Side-chain substitutions in a minibinder against an HNH nuclease domain-containing protein

The target is an HNH nuclease domain-containing protein, and the sequence here may be just one domain of it. The site is an arginine-rich surface of helices, short strands and loops, with a hydrophobic patch among the charges.

Target sequence: MKPKKLNTTLLWKQFEDFLYPQLGFSITDRAVYHHLIRHSRLDGKLELHFSIPWLARGIGISTGPVRESVRRLIAIGVLRLIHRSKSGHIVEVRLPDEIRAARPGALSPPASRSANPPVNLEELDFLKTRALRQSIHLRERGHCFYCLRRTDARIQVLDHVEPRAKGGGNSYRNLVSSCLECNSLKGERSAPDFLRWLFRDRRLTASEMHAGLRALEALAAGKLPPPVQHPDTPLGAPNSKTVPHAPAKPPLPLVTRHYSLNPLPHRGRPRGSRSGR

Starting minibinder, 94 residues: MTKKEIYQEYFNMVLDFIYEIYGDNLEELDDLEKRYRQILRAERFVKRAIKEAEAEKDKNLYEVIDKLEQVMFIIEDFVEEYEDKIREAKYRQQ

Co-folded model of the target and the binder:
Amino acid sequence: MKPKKLNTTLLWKQFEDFLYPQLGFSITDRAVYHHLIRHSRLDGKLELHFSIPWLARGIGISTGPVRESVRRLIAIGVLRLIHRSKSGHIVEVRLPDEIRAARPGALSPPASRSANPPVNLEELDFLKTRALRQSIHLRERGHCFYCLRRTDARIQVLDHVEPRAKGGGNSYRNLVSSCLECNSLKGERSAPDFLRWLFRDRRLTASEMHAGLRALEALAAGKLPPPVQHPDTPLGAPNSKTVPHAPAKPPLPLVTRHYSLNPLPHRGRPRGSRSGR
Amino acid sequence: MTKKEIYQEYFNMVLDFIYEIYGDNLEELDDLEKRYRQILRAERFVKRAIKEAEAEKDKNLYEVIDKLEQVMFIIEDFVEEYEDKIREAKYRQQ
Repeated sequence: MKPKKLNTTLLWKQFEDFLYPQLGFSITDRAVYHHLIRHSRLDGKLELHFSIPWLARGIGISTGPVRESVRRLIAIGVLRLIHRSKSGHIVEVRLPDEIRAARPGALSPPASRSANPPVNLEELDFLKTRALRQSIHLRERGHCFYCLRRTDARIQVLDHVEPRAKGGGNSYRNLVSSCLECNSLKGERSAPDFLRWLFRDRRLTASEMHAGLRALEALAAGKLPPPVQHPDTPLGAPNSKTVPHAPAKPPLPLVTRHYSLNPLPHRGRPRGSRSGR
Repeated sequence: MTKKEIYQEYFNMVLDFIYEIYGDNLEELDDLEKRYRQILRAERFVKRAIKEAEAEKDKNLYEVIDKLEQVMFIIEDFVEEYEDKIREAKYRQQ
């Protein structure tokens, strides 16, 4: 591993968004880790030789809590103990991506035991914050789930697969990225019926309609999680789970200009202005 | 006009405003600030419309409330976008 190319902005985001919440860092753990990173990885070294008193002085905390923190960080694989002596510890100080690669299996012992808490996607309200809403749009890779056209990021919306009137919630299993036109056209139809309507109206091929139906089944089954603080996904890397509904080809001809430019005027505006077209 | 039709008209007014502005490439500070004030007025309008529609406690309004919320999110994104553009334009003028 070559320690020369650290993107410190990316690392800081990985610490805050992924490492600390996923591994349950206390305030002391964060202070210890930051100090060890400052004197190792930021100086181009993979390893650091240090004593507990030196570390405690550096972060302004007594030696007891610092010793416990170092022990804990070794136990969870954030640090790898190379050598311990009366003169101190020699540890490998790992970055978030390296910690993931070094952990055996997908689950740590606390997670395999249980009840405890990585971020539970199933409990999140995906309309609550801009970041959560954007994660759904990113899952669809900037395309409308229904018509597969690229959406303009400035005017894309989220559509409830099961409408709120029927008890649909704001789970990622019930929200898809949609263009405004499809959102309006769908109205009260179920999402499967809307996909079939798009096929009948020649806006989808049969293959695209069937892919959409399969995507709805996968979505309901929880197989299409959005890219939010996942232990399996490096923060700087693209989400490895591709949206199965990413478009493979240009969308079918769409009368979207006729409908989307004037959501109501087609119904209430005189038609004579287009005579001769 | 029914209550549903009234809130649908509010949605259409906000949607028309969004379509008017989403293609803009404004760069001058005065133009940005003028449009920003219009965007803030639209934000207040749509948020008030949602609050009033929710206060009706009418299941027939759920669909139009959902539409109003989606355009509200779009407007909120424009608010942030224009705040960033204004900050950048002011920096260029220092």

Every structure and outcome below is computed, so each verdict reflects a prediction rather than an assay.

The starting binder docks mainly through helix 3, with some help from helix 1. Its Leu15, Tyr22, Gln70 and Ile74 cover the patch formed by target Ile155, Val157, Leu158 and Leu180, while its acidic side chains pair with target Arg130, Arg154 and Arg164. Each step is made on the best design so far, called the parent, and compared with it.

1. Relative to the parent, Q8M seems to leave predicted complex formation unaffected. Binder position 8, in helix 1, has no lasting contact with the target as either glutamine or methionine. The binder shifts: its Lys67 gains a hydrogen bond to the backbone of target Asn183, while its Tyr22 and Phe73 lose contact with target Asp152 and Leu127, respectively. These changes may simply offset one another, and Gln8 stays.

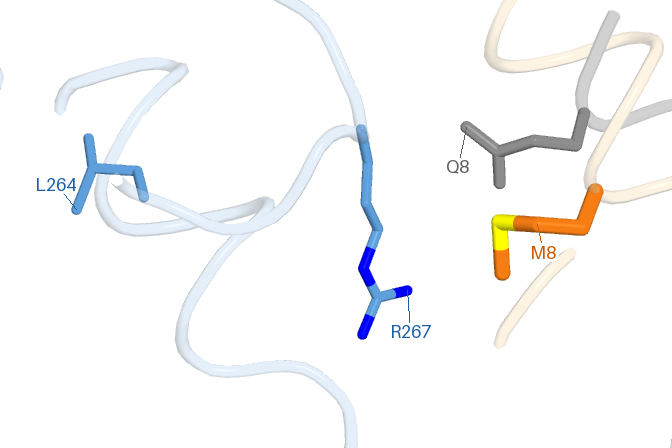
Q8M with target Leu264 and Arg267, showing the old side chain in gray, the new one in orange and target residues in blue. Dashes in these pictures mark polar contacts in a single prediction; the description keeps to bonds found in a majority of the models.

2. Upon I74P, the modelled complex forms far less readily. Binder Ile74, in the middle of helix 3, rests against target Ile155 and Leu180, and the proline variant cannot be placed reliably on the target. Proline lacks the amide hydrogen that a helix needs, so it probably distorts the main binding helix as well as removing hydrophobic contact. The parent keeps Ile74.

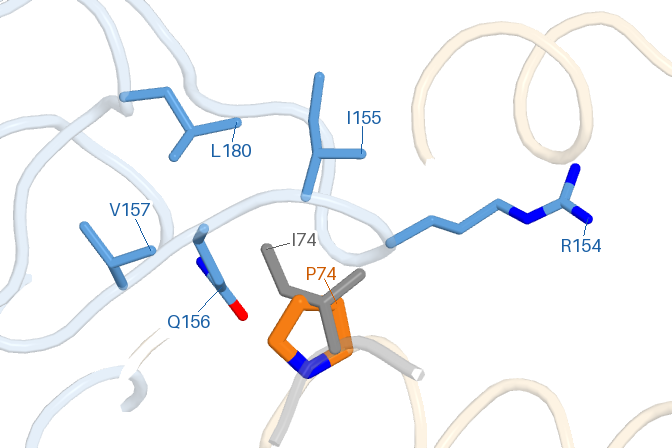
I74P laid onto the parent's pose, with target Arg154, Ile155, Gln156, Val157 and Leu180.

3. With E9S installed, the design is expected to be an equivalent binder. Neither glutamate nor serine at this helix 1 position engages the target consistently. The pose moves, but there is apparently little to gain or lose here, and the substitution is dropped.

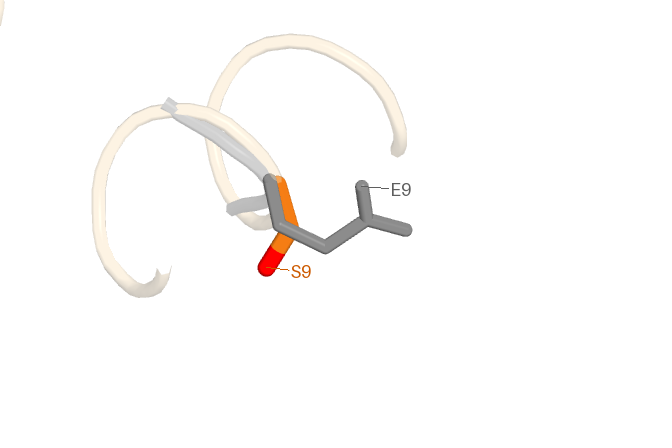
E9S, with the old binder laid onto the new pose and no target residue near enough to draw.

4. E63N gives a binder predicted to bind more strongly than the parent. Binder Glu63, in helix 3, lies against target loop residues Gly187 and Glu188, putting like charges close together. Asn63 still touches Glu188 and now hydrogen-bonds to the Gly187 backbone, in a shifted pose. The likely explanation is that a neutral amide relieves the repulsion while adding a polar contact. Even on a basic target, the local charge matters. E63N is carried forward.

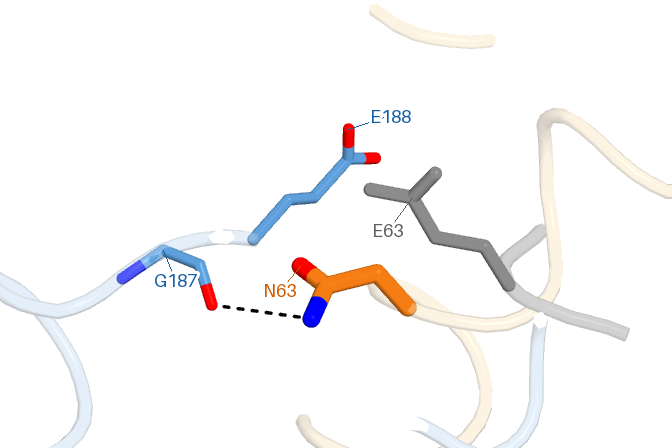
E63N beside target Gly187 and Glu188.

5. Compared with the parent, Q70V is predicted to disfavor complex formation. Binder Gln70, in helix 3, lies along target Val157 and Leu158 and hydrogen-bonds to the Leu158 backbone. Val70 retains only the Val157 contact, and the binder moves. Valine is shorter and its side chain cannot hydrogen-bond, which suggests that this strand needs a polar partner for its backbone despite its greasy side chains. Gln70 stays.

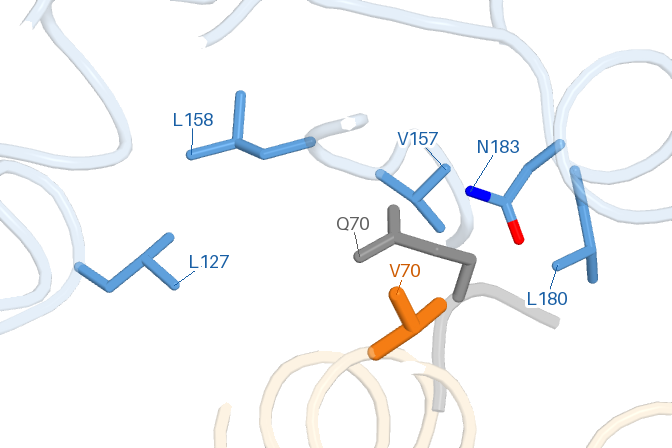
Q70V with target Leu127, Val157, Leu158, Leu180 and Asn183.

6. Upon R87E, the complex is predicted to form far more readily. Binder Arg87, late in helix 3, has no stable partner, whereas Glu87 hydrogen-bonds to target Ser51 and sits against Pro53. As the binder resettles, its Asp77 gains a salt bridge to target Arg71, and its Lys85 is no longer close to target Arg154. Binder Tyr22 trades a backbone hydrogen bond to Arg154 for packing against that residue and a hydrogen bond to target Asp152. The charge reversal plausibly helps the whole helix seat on this basic surface. R87E joins the parent.

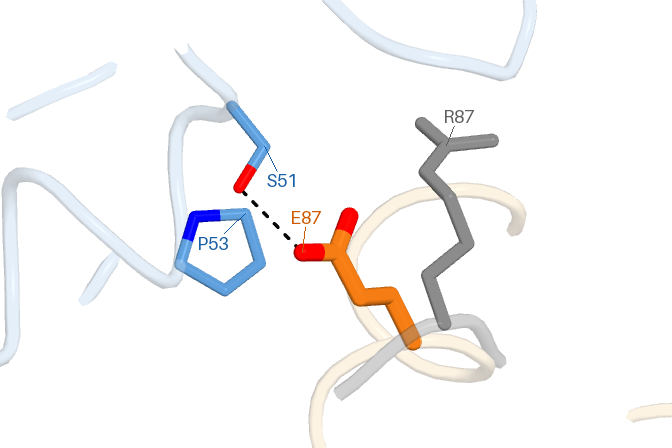
R87E with target Ser51 and Pro53, the old binder laid onto the new pose.

7. With D77E in place, the design is expected to be an inferior binder. Both acids at this helix 3 position form salt bridges to target Arg71 and Arg130, but only aspartate also packs against Arg71. In the variant, binder Lys85 is again near the like charge of target Arg154, while binder Tyr19 and Tyr22 pick up contacts with target Leu254. The extra methylene probably spoils a close fit even though the charge is conserved. Asp77 is retained.

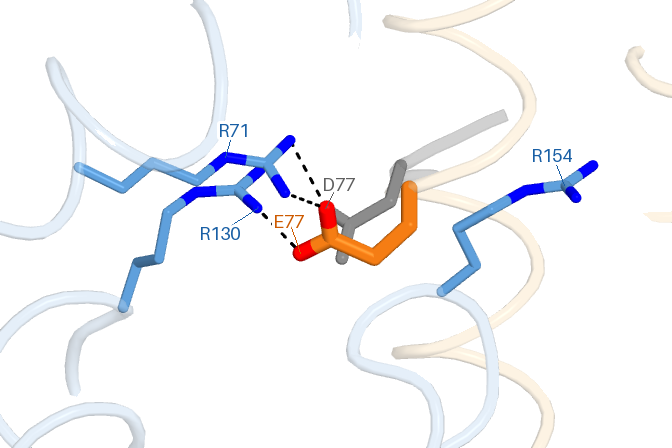
D77E among target Arg71, Arg130 and Arg154.

8. Y19F/E88R gives a binder computed to bind far more weakly than the parent. In helix 1, binder Tyr19 touches target Leu180 and Tyr259, while Phe19 touches Leu180 and Arg257. In helix 3, binder Glu88 forms a salt bridge to target Arg57, while Arg88 merely leans on target Pro53. The pose changes, with binder Glu81 leaving target Arg67 and binder Tyr22 regaining its backbone hydrogen bond to Arg154. Putting a positive charge near Arg57 looks costly, but this pair alone cannot assign the blame. Neither substitution is kept.

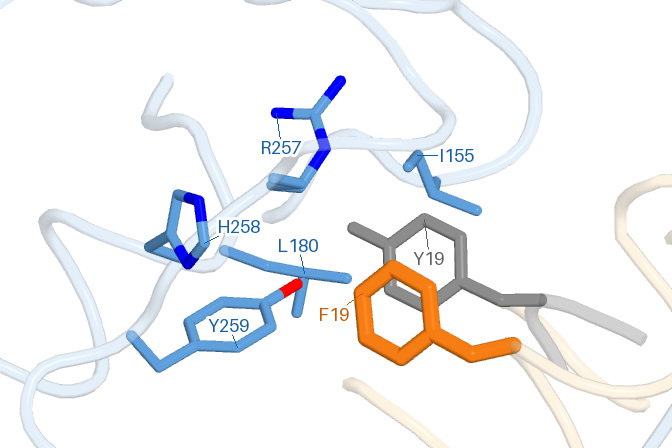
Y19F with target Ile155, Leu180, Arg257, His258 and Tyr259.

9. Relative to the parent, Y19E appears to leave modelled complex formation unchanged. Binder Glu19 gives up the tyrosine's contacts with target Leu180 and Tyr259 and finds no steady replacement, so those contacts seem dispensable. That makes E88R the likelier cause in step 8, although phenylalanine at position 19 has not been tested alone. Tyr19 stays.

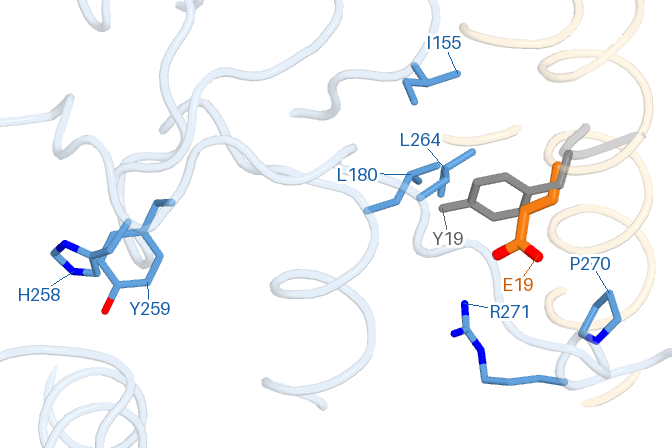
Y19E with nearby target residues including Ile155, Leu180, His258 and Tyr259.

10. Upon D16F, the predicted complex forms about as readily. Binder Asp16, in helix 1, only grazes target Tyr259, and Phe16 has no persistent contact in the shifted pose. A large hydrophobic ring presumably adds nothing without a surface to cover. The parent is unchanged.

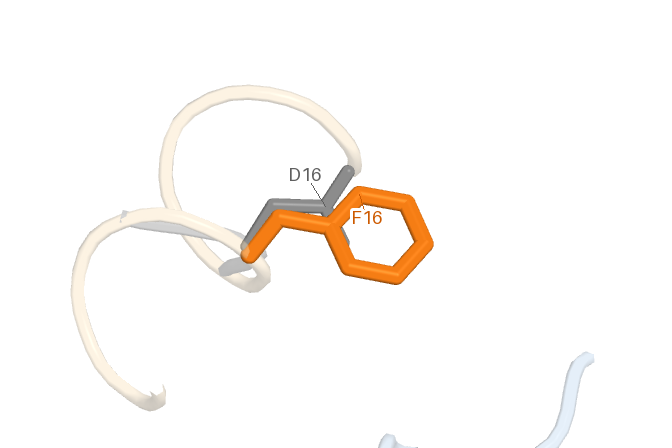
D16F, with the old binder superimposed on the new pose and no target residue within drawing range.

11. With F11Y/E69I installed, the design is predicted to be a superior binder. Binder Phe11, in helix 1, has no regular target contact, but Tyr11, with its added hydroxyl, hydrogen-bonds to target Ser184. In helix 3, binder Glu69, paired with target Arg164 at the start, only brushes target Leu127 in this parent, and Ile69 makes no lasting contact. The new hydrogen bond is an appealing explanation, but the pose also moves and neither substitution is isolated. Both are carried forward.

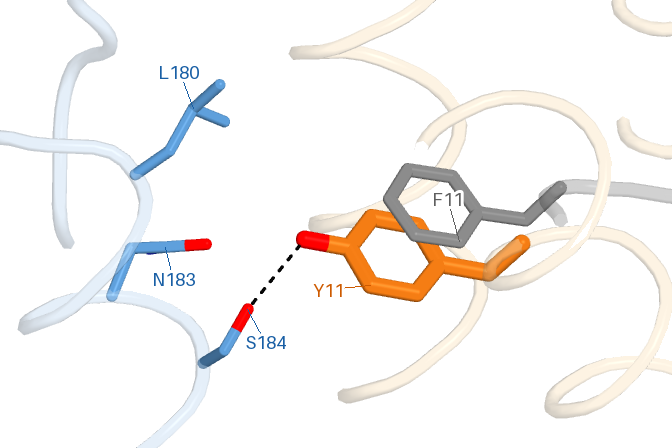
F11Y with target Leu180, Asn183 and Ser184.

12. R41V/F73L yields a binder expected to bind more weakly than the parent. Binder position 41, in helix 2, does not engage the target before or after. At position 73 in helix 3, leucine still meets target Arg133, but the binder shifts and its Asp77 stops packing against target Arg71. A flat aromatic ring may suit Arg133 better than leucine does, though an indirect effect of R41V cannot be excluded. Both are dropped.

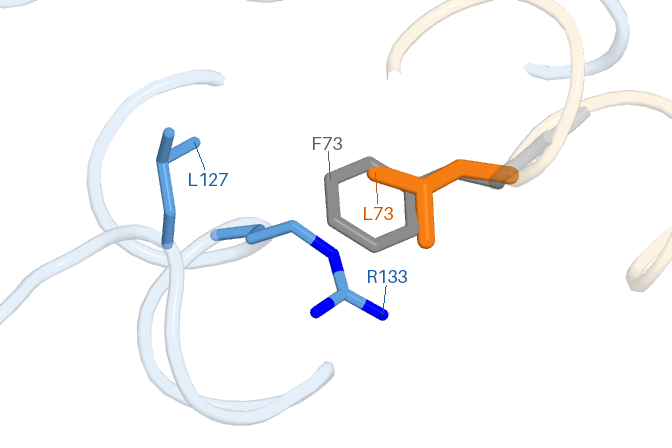
F73L with target Leu127 and Arg133.

13. Against the parent, Y62F/D66Y seems to make no net difference to predicted complex formation. Both positions are early in helix 3. Binder Phe62 keeps the tyrosine's contacts with target Arg164 and Ala165. Binder Tyr66 loses the aspartate's salt bridge to Arg164, stays against target His160, reaches target Leu127 and hydrogen-bonds to the Leu158 backbone. In the altered pose, binder Asn63 switches its hydrogen bond from target Gly187 to Glu188, binder Gln70 gains one to target Asn183 but stops packing against Leu158, and binder Tyr11 loses its bond to Ser184. It looks like an even trade, and the parent stands.

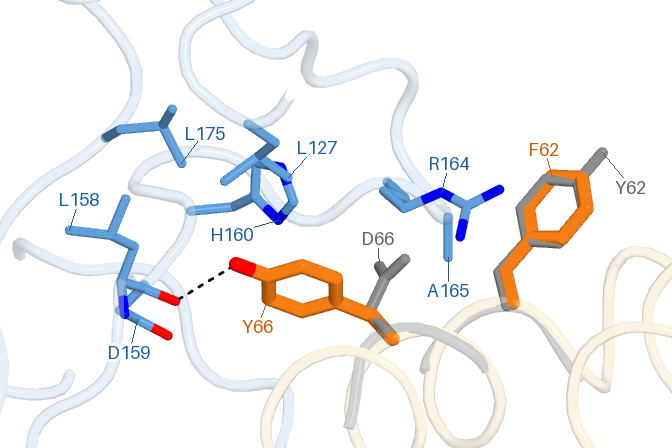
Y62F/D66Y with target residues including Leu127, Leu158, His160, Arg164 and Ala165.

14. Upon Q38E, the computed complex forms about as readily as before. Binder position 38, in helix 2, has no steady partner with either side chain, although the pose moves. Extra negative charge away from the interface apparently does little, and Gln38 stays.

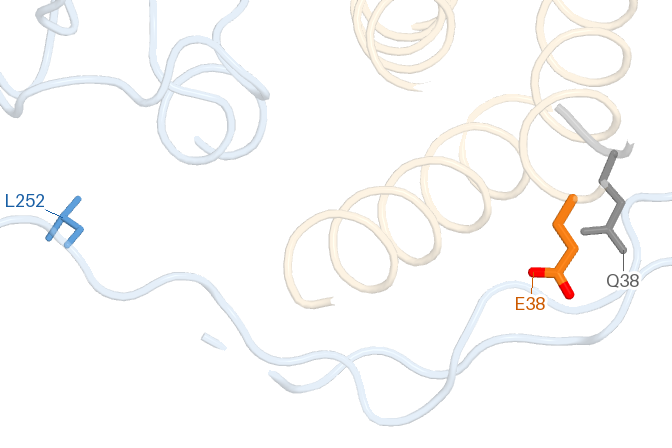
Q38E with target Leu252.

The best design overall is the one from step 11, which carries F11Y/E63N/E69I/R87E. It has a confidently modelled interface and is predicted to bind far better than the start.

Final sequence: MTKKEIYQEYYNMVLDFIYEIYGDNLEELDDLEKRYRQILRAERFVKRAIKEAEAEKDKNLYNVIDKLIQVMFIIEDFVEEYEDKIEEAKYRQQ

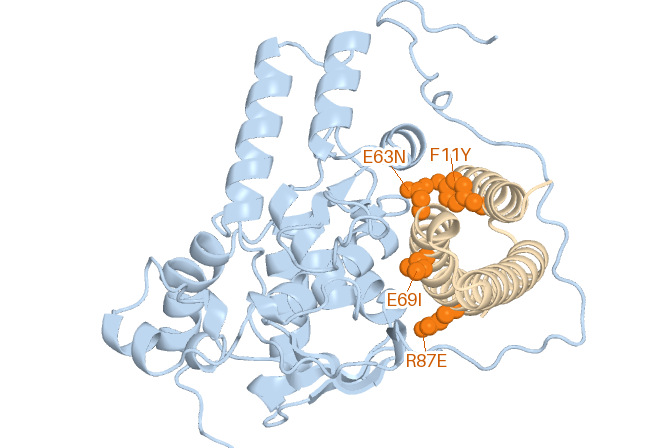
The whole final complex, with the target in pale blue, the binder in pale orange and the F11Y/E63N/E69I/R87E side chains as orange spheres.

For this target, the predictions favor an intact helix 3 with a closely packed center. Binder Ile74 covers target Ile155, Val157 and Leu180, supported by binder Leu15, Tyr22 and Phe78. Position 70 does better with glutamine, which reaches the target Leu158 backbone, than with valine, and position 73 may prefer an aromatic ring against target Arg133.

Further along helix 3, they favor acids facing the target's arginines: binder Asp77 with Arg71 and Arg130, Glu80 with those and Arg84, Glu81 with Arg154, Glu83 with Arg84, and Asp84 with Arg67. Glutamate at binder position 87, beside target Ser51 and Pro53, brings the largest predicted gain. At the other end of the site, neutral hydrogen-bonding groups fit well, with binder Asn63 at target Gly187 and, less certainly, binder Tyr11 at target Ser184.

The predictions argue against proline at binder position 74, a longer acid at 77, an acid at 63 next to target Glu188, and arginine at 87 or, probably, 88. The substitutions tried alone at 8, 9, 16, 19 and 38, and the pair at 62 and 66, are tolerated but offer no predicted advantage.